# Fitting a nanobody to a bacterial Roadblock/LAMTOR2 domain

This site on a bacterial Roadblock/LAMTOR2 domain-containing protein poses a mixed chemical problem. A helix displays acids, amides and hydrophobic side chains close together, with a strand and a loop alongside. A binder has to cover the nonpolar surface while compensating the polar groups for the water they lose.

The target sequence: MYDTEQLNAIDNAILEHLIGAGIDHVIFMDLSGNAIAKHSNGKTDLDATSFAALAAGNFAAVDAMARLVGESEFSLLFHKGEKLSIHFSKVTEDTLLISMFGKNISLGLVRLKVAETIEEINRVLS

The starting nanobody: EVQLLESGGGEVQPGGSLRLSCAASGFTISDYAVHWYRQAPGKQREWVSTIDSKKTKIYAESVKGRFTISRDNAKNTLYLQMSSLRAEDTAVYYCAREERERFFLIVWGQGTLVTVKP

Here is the predicted structure of the unmutated complex.
Amino acid sequence: MYDTEQLNAIDNAILEHLIGAGIDHVIFMDLSGNAIAKHSNGKTDLDATSFAALAAGNFAAVDAMARLVGESEFSLLFHKGEKLSIHFSKVTEDTLLISMFGKNISLGLVRLKVAETIEEINRVLS
Amino acid sequence: EVQLLESGGGEVQPGGSLRLSCAASGFTISDYAVHWYRQAPGKQREWVSTIDSKKTKIYAESVKGRFTISRDNAKNTLYLQMSSLRAEDTAVYYCAREERERFFLIVWGQGTLVTVKP
Repeated sequence: MYDTEQLNAIDNAILEHLIGAGIDHVIFMDLSGNAIAKHSNGKTDLDATSFAALAAGNFAAVDAMARLVGESEFSLLFHKGEKLSIHFSKVTEDTLLISMFGKNISLGLVRLKVAETIEEINRVLS
Repeated sequence: EVQLLESGGGEVQPGGSLRLSCAASGFTISDYAVHWYRQAPGKQREWVSTIDSKKTKIYAESVKGRFTISRDNAKNTLYLQMSSLRAEDTAVYYCAREERERFFLIVWGQGTLVTVKP
């Protein structure tokens, strides 16, 4: 469970590091698909509840594939679309950070900003 | 009914200042993170600043040192003090509140136009 101070710090980290860098939508969620924090630049209309549920299922399937082929996990989970791309990252054993972004920002910069955000979130939760 | 109403936009010269206001109704502004966004003609909407329920203030890199977000809890009003204005600050400015519920929902105001004339 997260208290108000933790939730505010998580929200602020996502806004400052990810939305502020030009990422379009961000969801911080548990592995069951429940959003803990969500932020958007308002550019597109997205059903975050449906998206989070699908993202949880996608992550679980990929995690199972890793075990099947003898990996503990894949180091990068990323879906590249024509207009938008989706990046997945584990934050804790039980949570994911999902970033949706367009061509205005590179995957390399997204990965850097996500790493900074994860570090801050884990510090807040400690 | 949750409503946000921006005011204070206008024309200014480069280097000038304006203060934008956002009157909130239907909720207590101090209980939420509240935001300023802006949208320049032909550009996508961008986040500008946030003040959270604990009065922590964060800013987009492009406005740090020039813009100050604040709120007046007694008036239930959000402010954006803009100074050292530049041509690239020309935009419609929106105040917004995000929902913490299960789906994305952003409550927007109607916007107020800021024009920085060369």

All structures and binding effects here are inferred by computation, not observed in experiments. Residues are numbered sequentially along each chain, without an antibody numbering scheme.

In the starting model, the binder's CDR2 loop and framework residue Trp47 lie against the helix, while CDR3 reaches both the helix and the strand around target Lys38. Each candidate makes one or more swaps in the reference, the best design so far, and is compared with it.

## The helix face and the neighbouring strand

The first candidate combines Ala33→Arg in CDR1 with Phe103→Asp in CDR3. Ala33 has no stable contact with the target, and Phe103 only grazes target Lys38, Asp47, Ala48 and Thr49. The pair outperforms the start in silico and becomes the reference.

Arg33 forms a salt bridge with target Asp11 and hydrogen-bonds to Asn8 and Asn12, while Asp103 finds no lasting partner. The pose shifts, and binder Glu98 loses its hydrogen bond to target His39. Arginine's positive, donor-rich tip plausibly suits this cluster of oxygen atoms, though the comparison cannot divide the credit between the swaps.

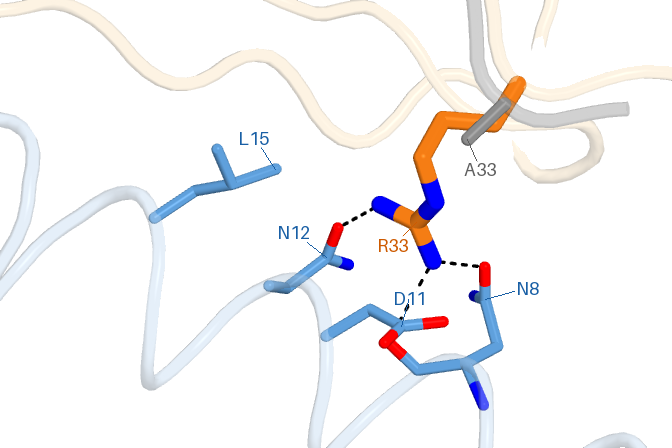
Ala33→Arg, with the old side chain in gray, the new one in orange, and target Asn8, Asp11, Asn12 and Leu15 in blue. Each close-up shows one of several predicted models, with close polar atoms joined by dashes; the description keeps to bonds found in a majority of the models.

Further along the helix, Ile58→Arg replaces a CDR2 residue that rests against target Asn12, Leu15 and Glu16. This candidate underperforms in silico by a wide margin. No reliable binding pose emerges, so contacts cannot explain the result. Possibly a long, charged side chain is a poor cover for Leu15, even with an acid nearby.

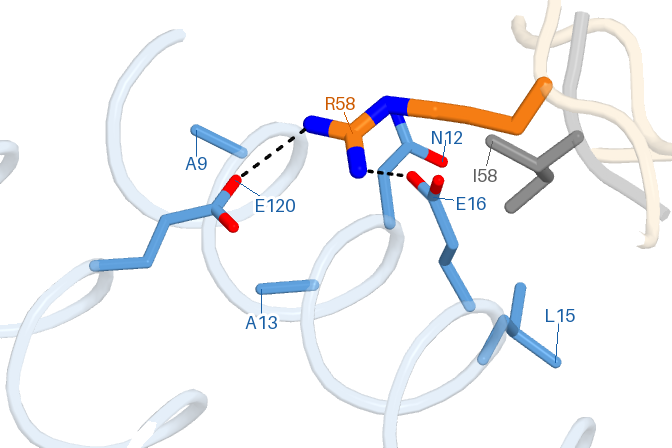
Ile58→Arg among target residues including Asn12, Leu15 and Glu16.

The next candidate pairs Ile58→Gln, at the same patch, with Phe104→Tyr. In the reference, Phe104 lies against target Ala35, Ala37 and Lys38. Together the swaps underperform in silico, and the reference stays.

Gln58 keeps isoleucine's neighbours and adds a hydrogen bond to target Asn12, while Tyr104 touches only Lys38. An added hydrogen bond evidently does not guarantee a better prediction, but this candidate alone cannot show which swap is costly.

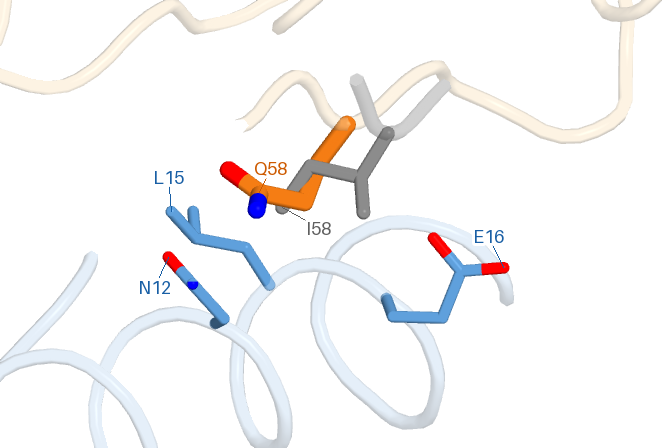
Ile58→Gln beside target Asn12, Leu15 and Glu16.

Arg33→Gln puts a neutral amide where arginine engages target Asn8, Asp11 and Asn12. In silico, it underperforms the reference. Gln33 still touches Asp11 and hydrogen-bonds to Asn12, but the salt bridge and the bonds to Asn8 disappear, including the one from binder Asp52. New hydrogen bonds elsewhere do not compensate, suggesting that arginine's charge and reach matter.

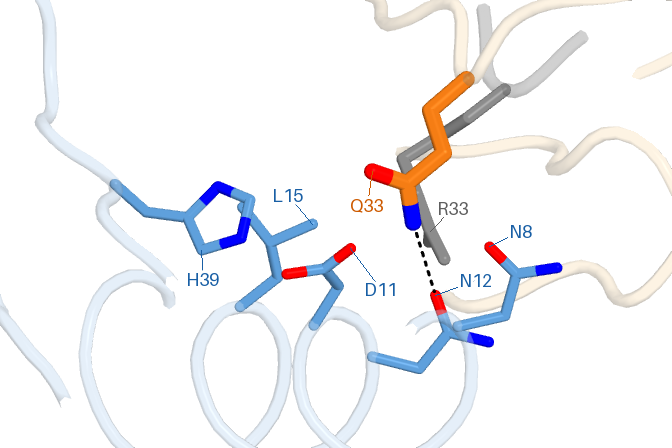
Arg33→Gln with target Asn8, Asp11, Asn12, Leu15 and His39.

Phe104→Tyr now comes alone, adding a hydroxyl to the ring that meets target Ala35, Ala37 and Lys38. The swap outperforms the reference in silico and is carried forward.

Tyr104 rests on Ala37 and Lys38, with no new contact to explain the gain. Its hydroxyl may simply suit a partly exposed position. The result also points to Gln58 as the liability in the earlier pair, showing how one swap can mask another.

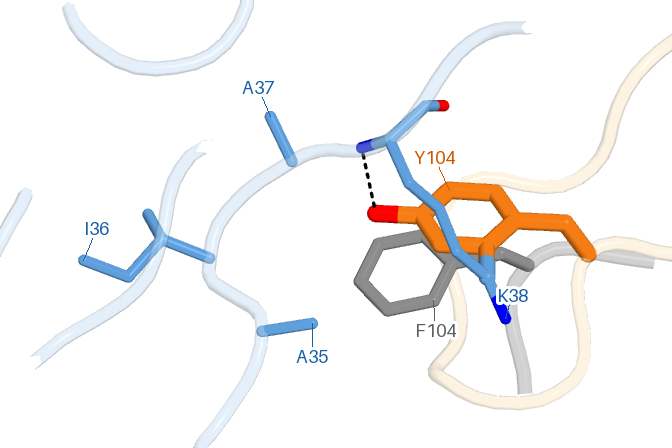
Phe104→Tyr beside target Ala35, Ile36, Ala37 and Lys38.

## The polar end of the helix and the loops around it

In CDR2, Lys54→His replaces a lysine that forms a salt bridge with target Glu5. The candidate underperforms in silico. His54 holds no persistent contact, and binder Arg45 loses touch with target Gly42. Histidine is shorter and mostly uncharged at neutral pH, which probably makes it a poorer partner for the acid.

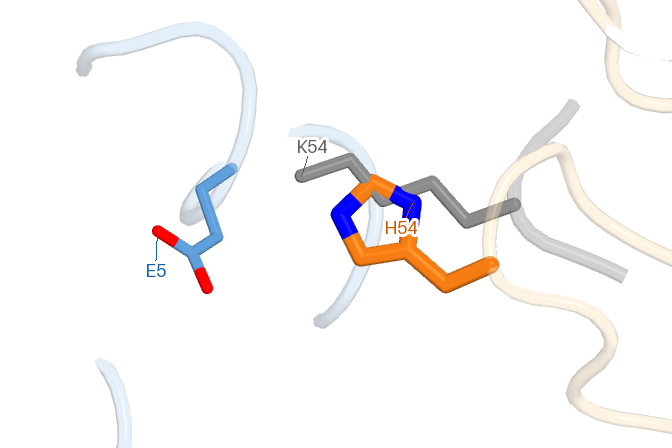
Lys54→His near target Glu5.

Another candidate combines Asp52→Asn with Tyr104→Phe. Asp52 hydrogen-bonds to target Asn8 and Asn12, and Tyr104 sits on Ala37 and Lys38. This combination greatly underperforms the reference in silico.

Asn52 only brushes Asn8, and binder Arg33 loses its bond to that residue's backbone. Phe104 settles against a broader target patch that includes His25, Ile27 and Leu46, so wider packing is no assurance of improvement. Since phenylalanine alone trails tyrosine by less, Asn52 probably adds to the loss, perhaps by replacing an acceptor oxygen with a donor group.

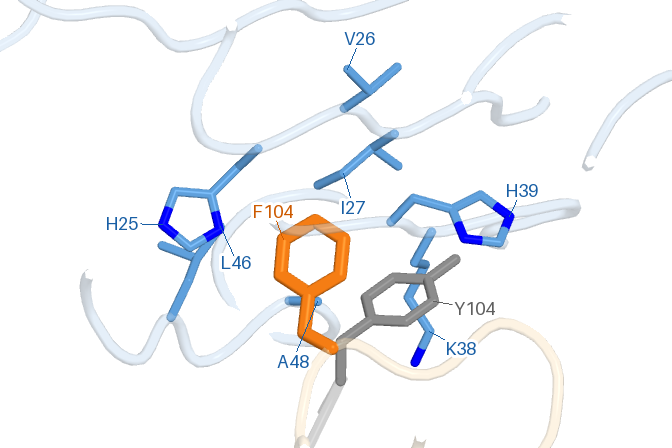
Tyr104→Phe, with the old binder overlaid on the new pose, near target residues including His25, Ile27, Lys38 and Leu46.

Lys54→Arg and Arg100→Tyr arrive together. Lys54 pairs with target Glu5, while Arg100, in CDR3, leans on target Leu7 and forms a salt bridge with Asp11. In silico the candidate underperforms by a large margin.

Arg54 merely skims target Thr4, Glu5 and Asn8 despite keeping the positive charge, and Tyr100 has no stable contact. The lost salt bridges are a likely cause, but neither swap is tested alone.

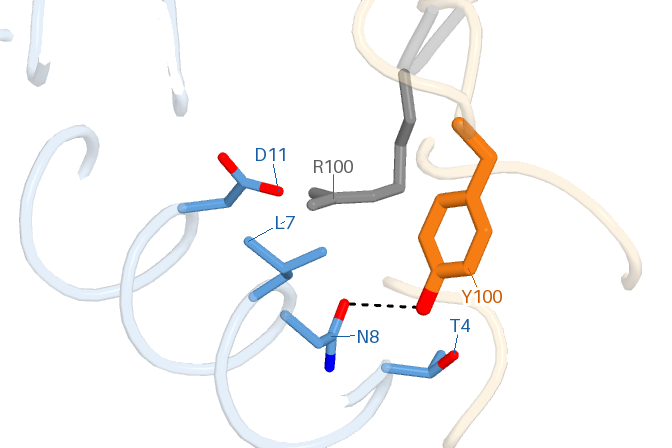
Arg100→Tyr with target Thr4, Leu7, Asn8 and Asp11.

Arg33→Tyr offers an aromatic ring and a hydroxyl in place of the arginine that meets target Asn8, Asp11 and Asn12. It underperforms heavily in silico. The model cannot place the binder with confidence, so any explanation is tentative: a rigid, neutral ring is unlikely to reproduce arginine's charge pairing and spread of hydrogen bonds.

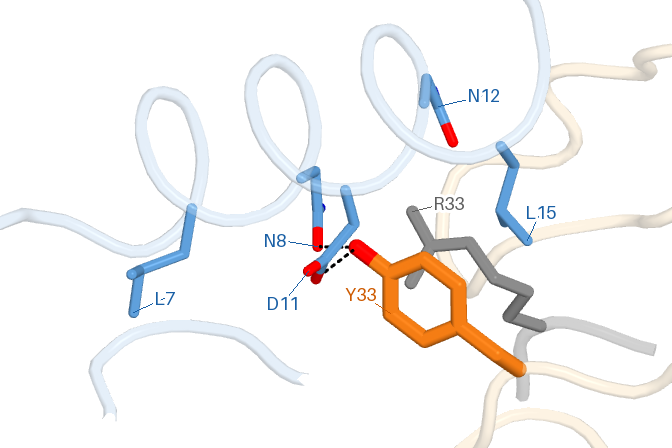
Arg33→Tyr with target Leu7, Asn8, Asp11, Asn12 and Leu15.

Arg33→Asp shortens the same side chain and reverses the charge facing target Asp11. The result is severe underperformance in silico, with no dependable pose. Repulsion between the acids is a reasonable inference, on top of the loss of arginine's interactions.

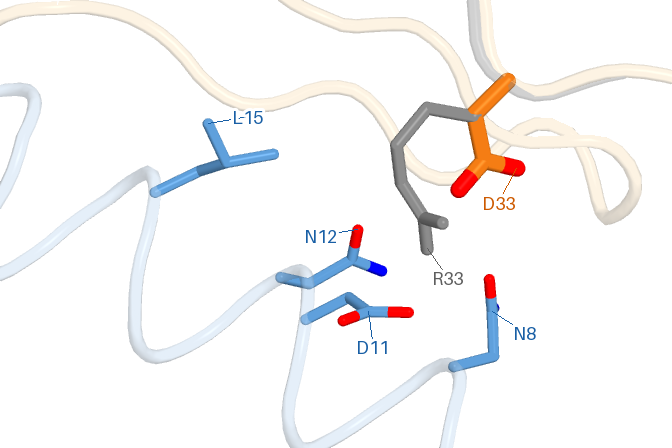
Arg33→Asp, overlaid on the earlier design's pose, with target Asn8, Asp11, Asn12 and Leu15.

## Across the site, from strand to helix

Tyr104→Arg exchanges the ring lying on target Ala37 and Lys38 for a flexible cation. This candidate underperforms the reference in silico. Arg104 makes only glancing contact with target Asp45, and the binder's framework loses contacts with target Asn41 and Gly42. A ring probably lies better against this strand, and a positive charge may be unwelcome beside Lys38.

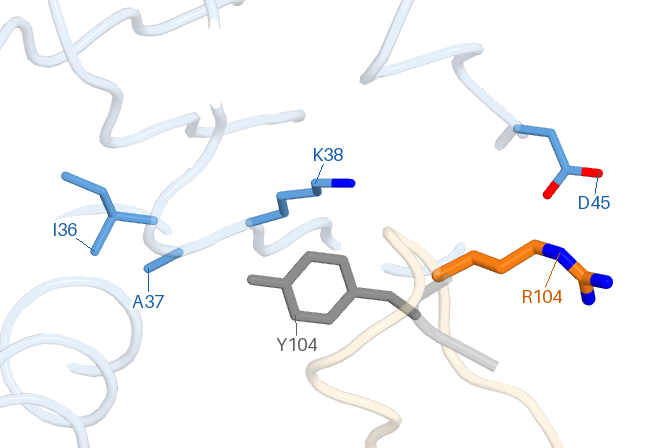
Tyr104→Arg with target Ile36, Ala37, Lys38 and Asp45.

On the helix, Ile58→His brings a polar ring to the spot where isoleucine touches target Asn12, Leu15 and Glu16. It underperforms sharply in silico. His58 hydrogen-bonds to Asn12 and Glu16 but no longer covers Leu15, and binder Trp47 loses contacts with target Glu16 and Asn41. Surface hydrogen bonds compete with water, so they may repay little of the lost hydrophobic packing.

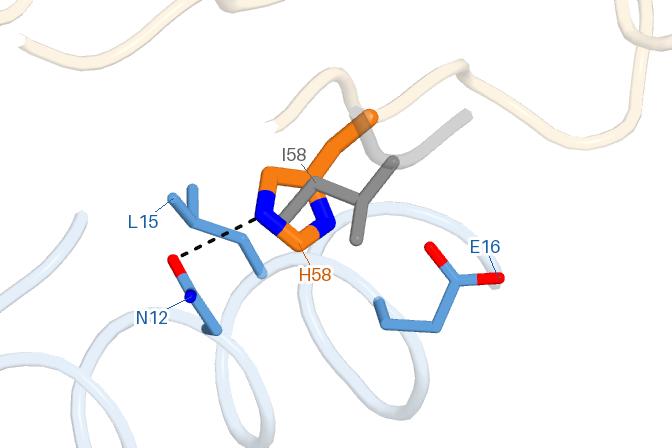
Ile58→His beside target Asn12, Leu15 and Glu16.

Arg33→His with Arg100→Tyr replaces both arginines that pair with target Asp11. The former also bonds to Asn8 and Asn12, and the latter touches Leu7. In silico, the candidate strongly underperforms, and its placement on the target is uncertain. Leaving Asp11 without these positive partners is a plausible cause, though the share of each swap is unknown.

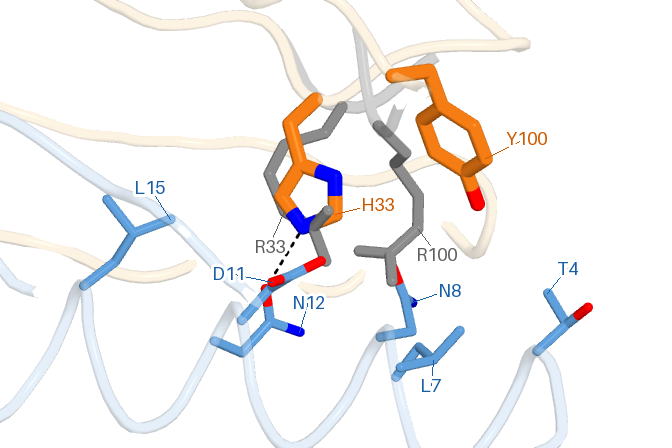
Arg33→His and Arg100→Tyr with target residues including Leu7, Asn8, Asp11 and Asn12.

Tyr104→Val puts a small, branched hydrophobe in place of the ring on target Ala37 and Lys38. The swap underperforms in silico. Val104 makes no sustained contact, binder Arg100 comes away from target Leu7, and binder Trp47 loses its backbone bond to target Asn41. Hydrophobicity alone seems insufficient here, and valine probably lacks the reach and flat face of a ring.

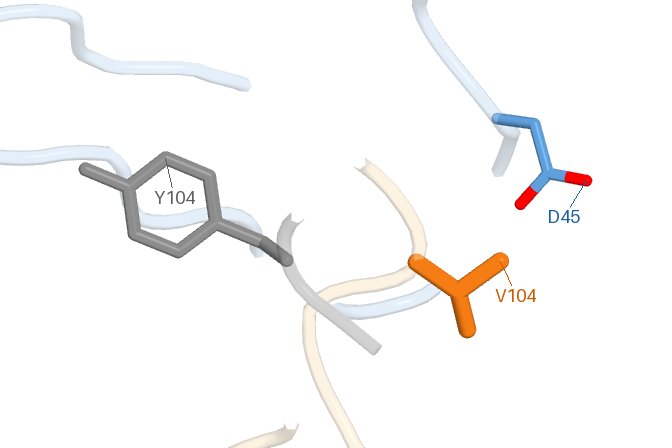
Tyr104→Val, with the old binder overlaid on the new pose and target Asp45 shown.

## The patch around target Leu15 and Glu16

Ile58→Lys introduces a positive charge where isoleucine meets target Asn12, Leu15 and Glu16. By a wide margin, it underperforms in silico. Lys58 does form a salt bridge with Glu16, but it gives up Leu15. Binder Lys64 already pairs with that acid in the starting model, so another cation may add little while the nonpolar contact is sacrificed.

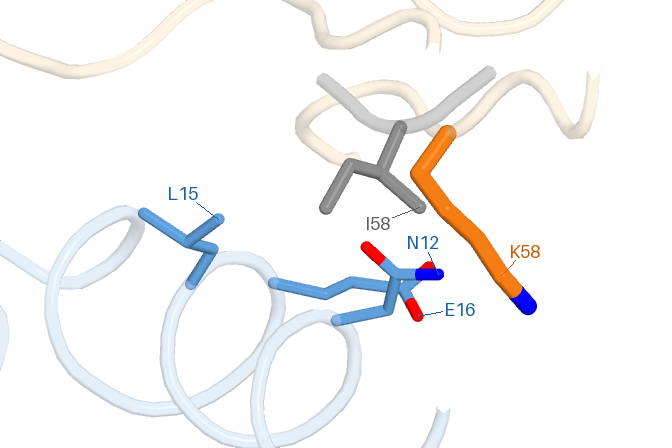
Ile58→Lys beside target Asn12, Leu15 and Glu16.

Ile58→Glu presents the opposite charge to those same target residues. This candidate also greatly underperforms in silico, and it yields no trustworthy pose. Repulsion from Glu16 may contribute, but cannot account for the whole series. Arginine, glutamine, histidine, lysine and glutamate are all more polar than isoleucine, so the simplest reading is that this position favors a compact hydrophobe.

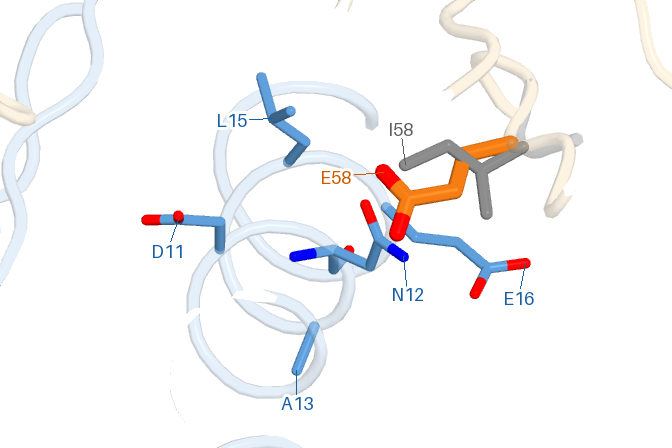
Ile58→Glu, overlaid on the earlier design's pose, with target residues including Asn12, Leu15 and Glu16.

## Along CDR3

Arg100→Ile substitutes a hydrocarbon side chain for the arginine that touches target Leu7 and pairs with Asp11. In silico it underperforms the reference. Ile100 keeps neither contact, even with the nonpolar leucine. As with tyrosine here, the replacement seems to lack the flexible reach and charge needed to engage the helix.

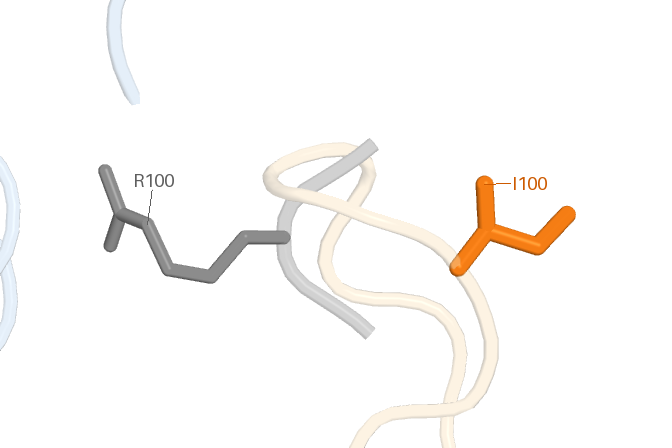
Arg100→Ile, with the old binder overlaid on the new pose and no target residue close enough to draw.

Leu105→Glu places an acid at a position with no regular target contact. The candidate outperforms the reference in silico and takes its place. Glu105 does not engage the target either, but elsewhere binder Glu61 gains a salt bridge with target Lys113. Local contacts do not explain the gain. An indirect effect on the loop or on the binder's orientation is possible.

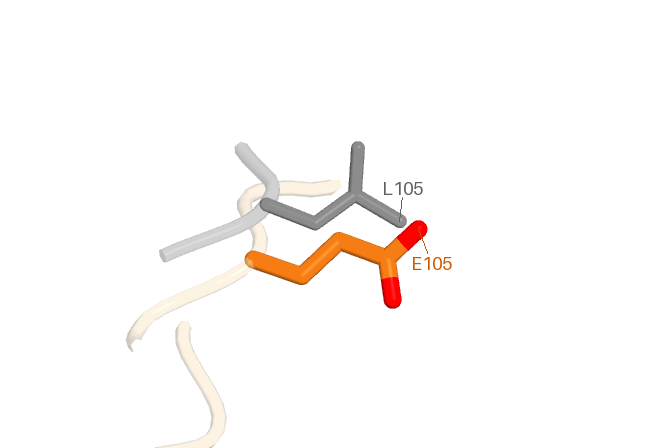
Leu105→Glu, with no target residue close enough to draw.

## The whole interface

The best design carries Ala33→Arg, Phe103→Asp, Phe104→Tyr and Leu105→Glu. It far outperforms the start in silico, and its interface is predicted with confidence.

Its sequence: EVQLLESGGGEVQPGGSLRLSCAASGFTISDYRVHWYRQAPGKQREWVSTIDSKKTKIYAESVKGRFTISRDNAKNTLYLQMSSLRAEDTAVYYCAREERERDYEIVWGQGTLVTVKP

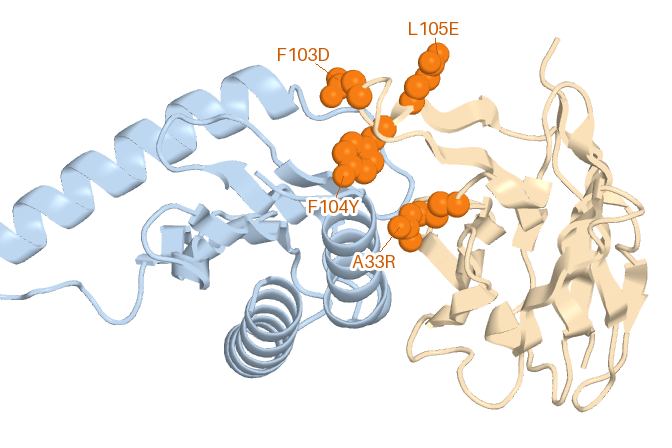
The final complex, with the target in pale blue, the binder in pale orange, and side chains that differ from the start as orange spheres.

At the polar end of the helix, the predictions favor long, positive side chains: binder Arg33 spanning target Asn8, Asp11 and Asn12, and binder Arg100 reaching Asp11 and Leu7. Less directly, they support keeping binder Asp52 as a partner for target Asn12. They also prefer lysine to histidine at binder position 54, although its salt bridge is not among the final model's contacts.

Around target Leu15, the predictions favor nonpolar cover from binder Ile58. Binder Trp47 and Thr50 share that patch, and binder Glu61 and Lys64 supply salt bridges, but these residues are never varied.

At the strand, an aromatic ring is preferred at binder position 104, with tyrosine the best of those tried. In the final model it lies against target Ala37, Lys38 and His39 and hydrogen-bonds to Asp11, while binder Asp103 pairs with target Lys38. Glutamate is favored over leucine at binder position 105, without direct contact.

The swaps to avoid, according to these predictions, are those that remove arginine from binder position 33 or 100, take the ring from 104, or make 58 polar or charged, even when doing so creates a new hydrogen bond or salt bridge.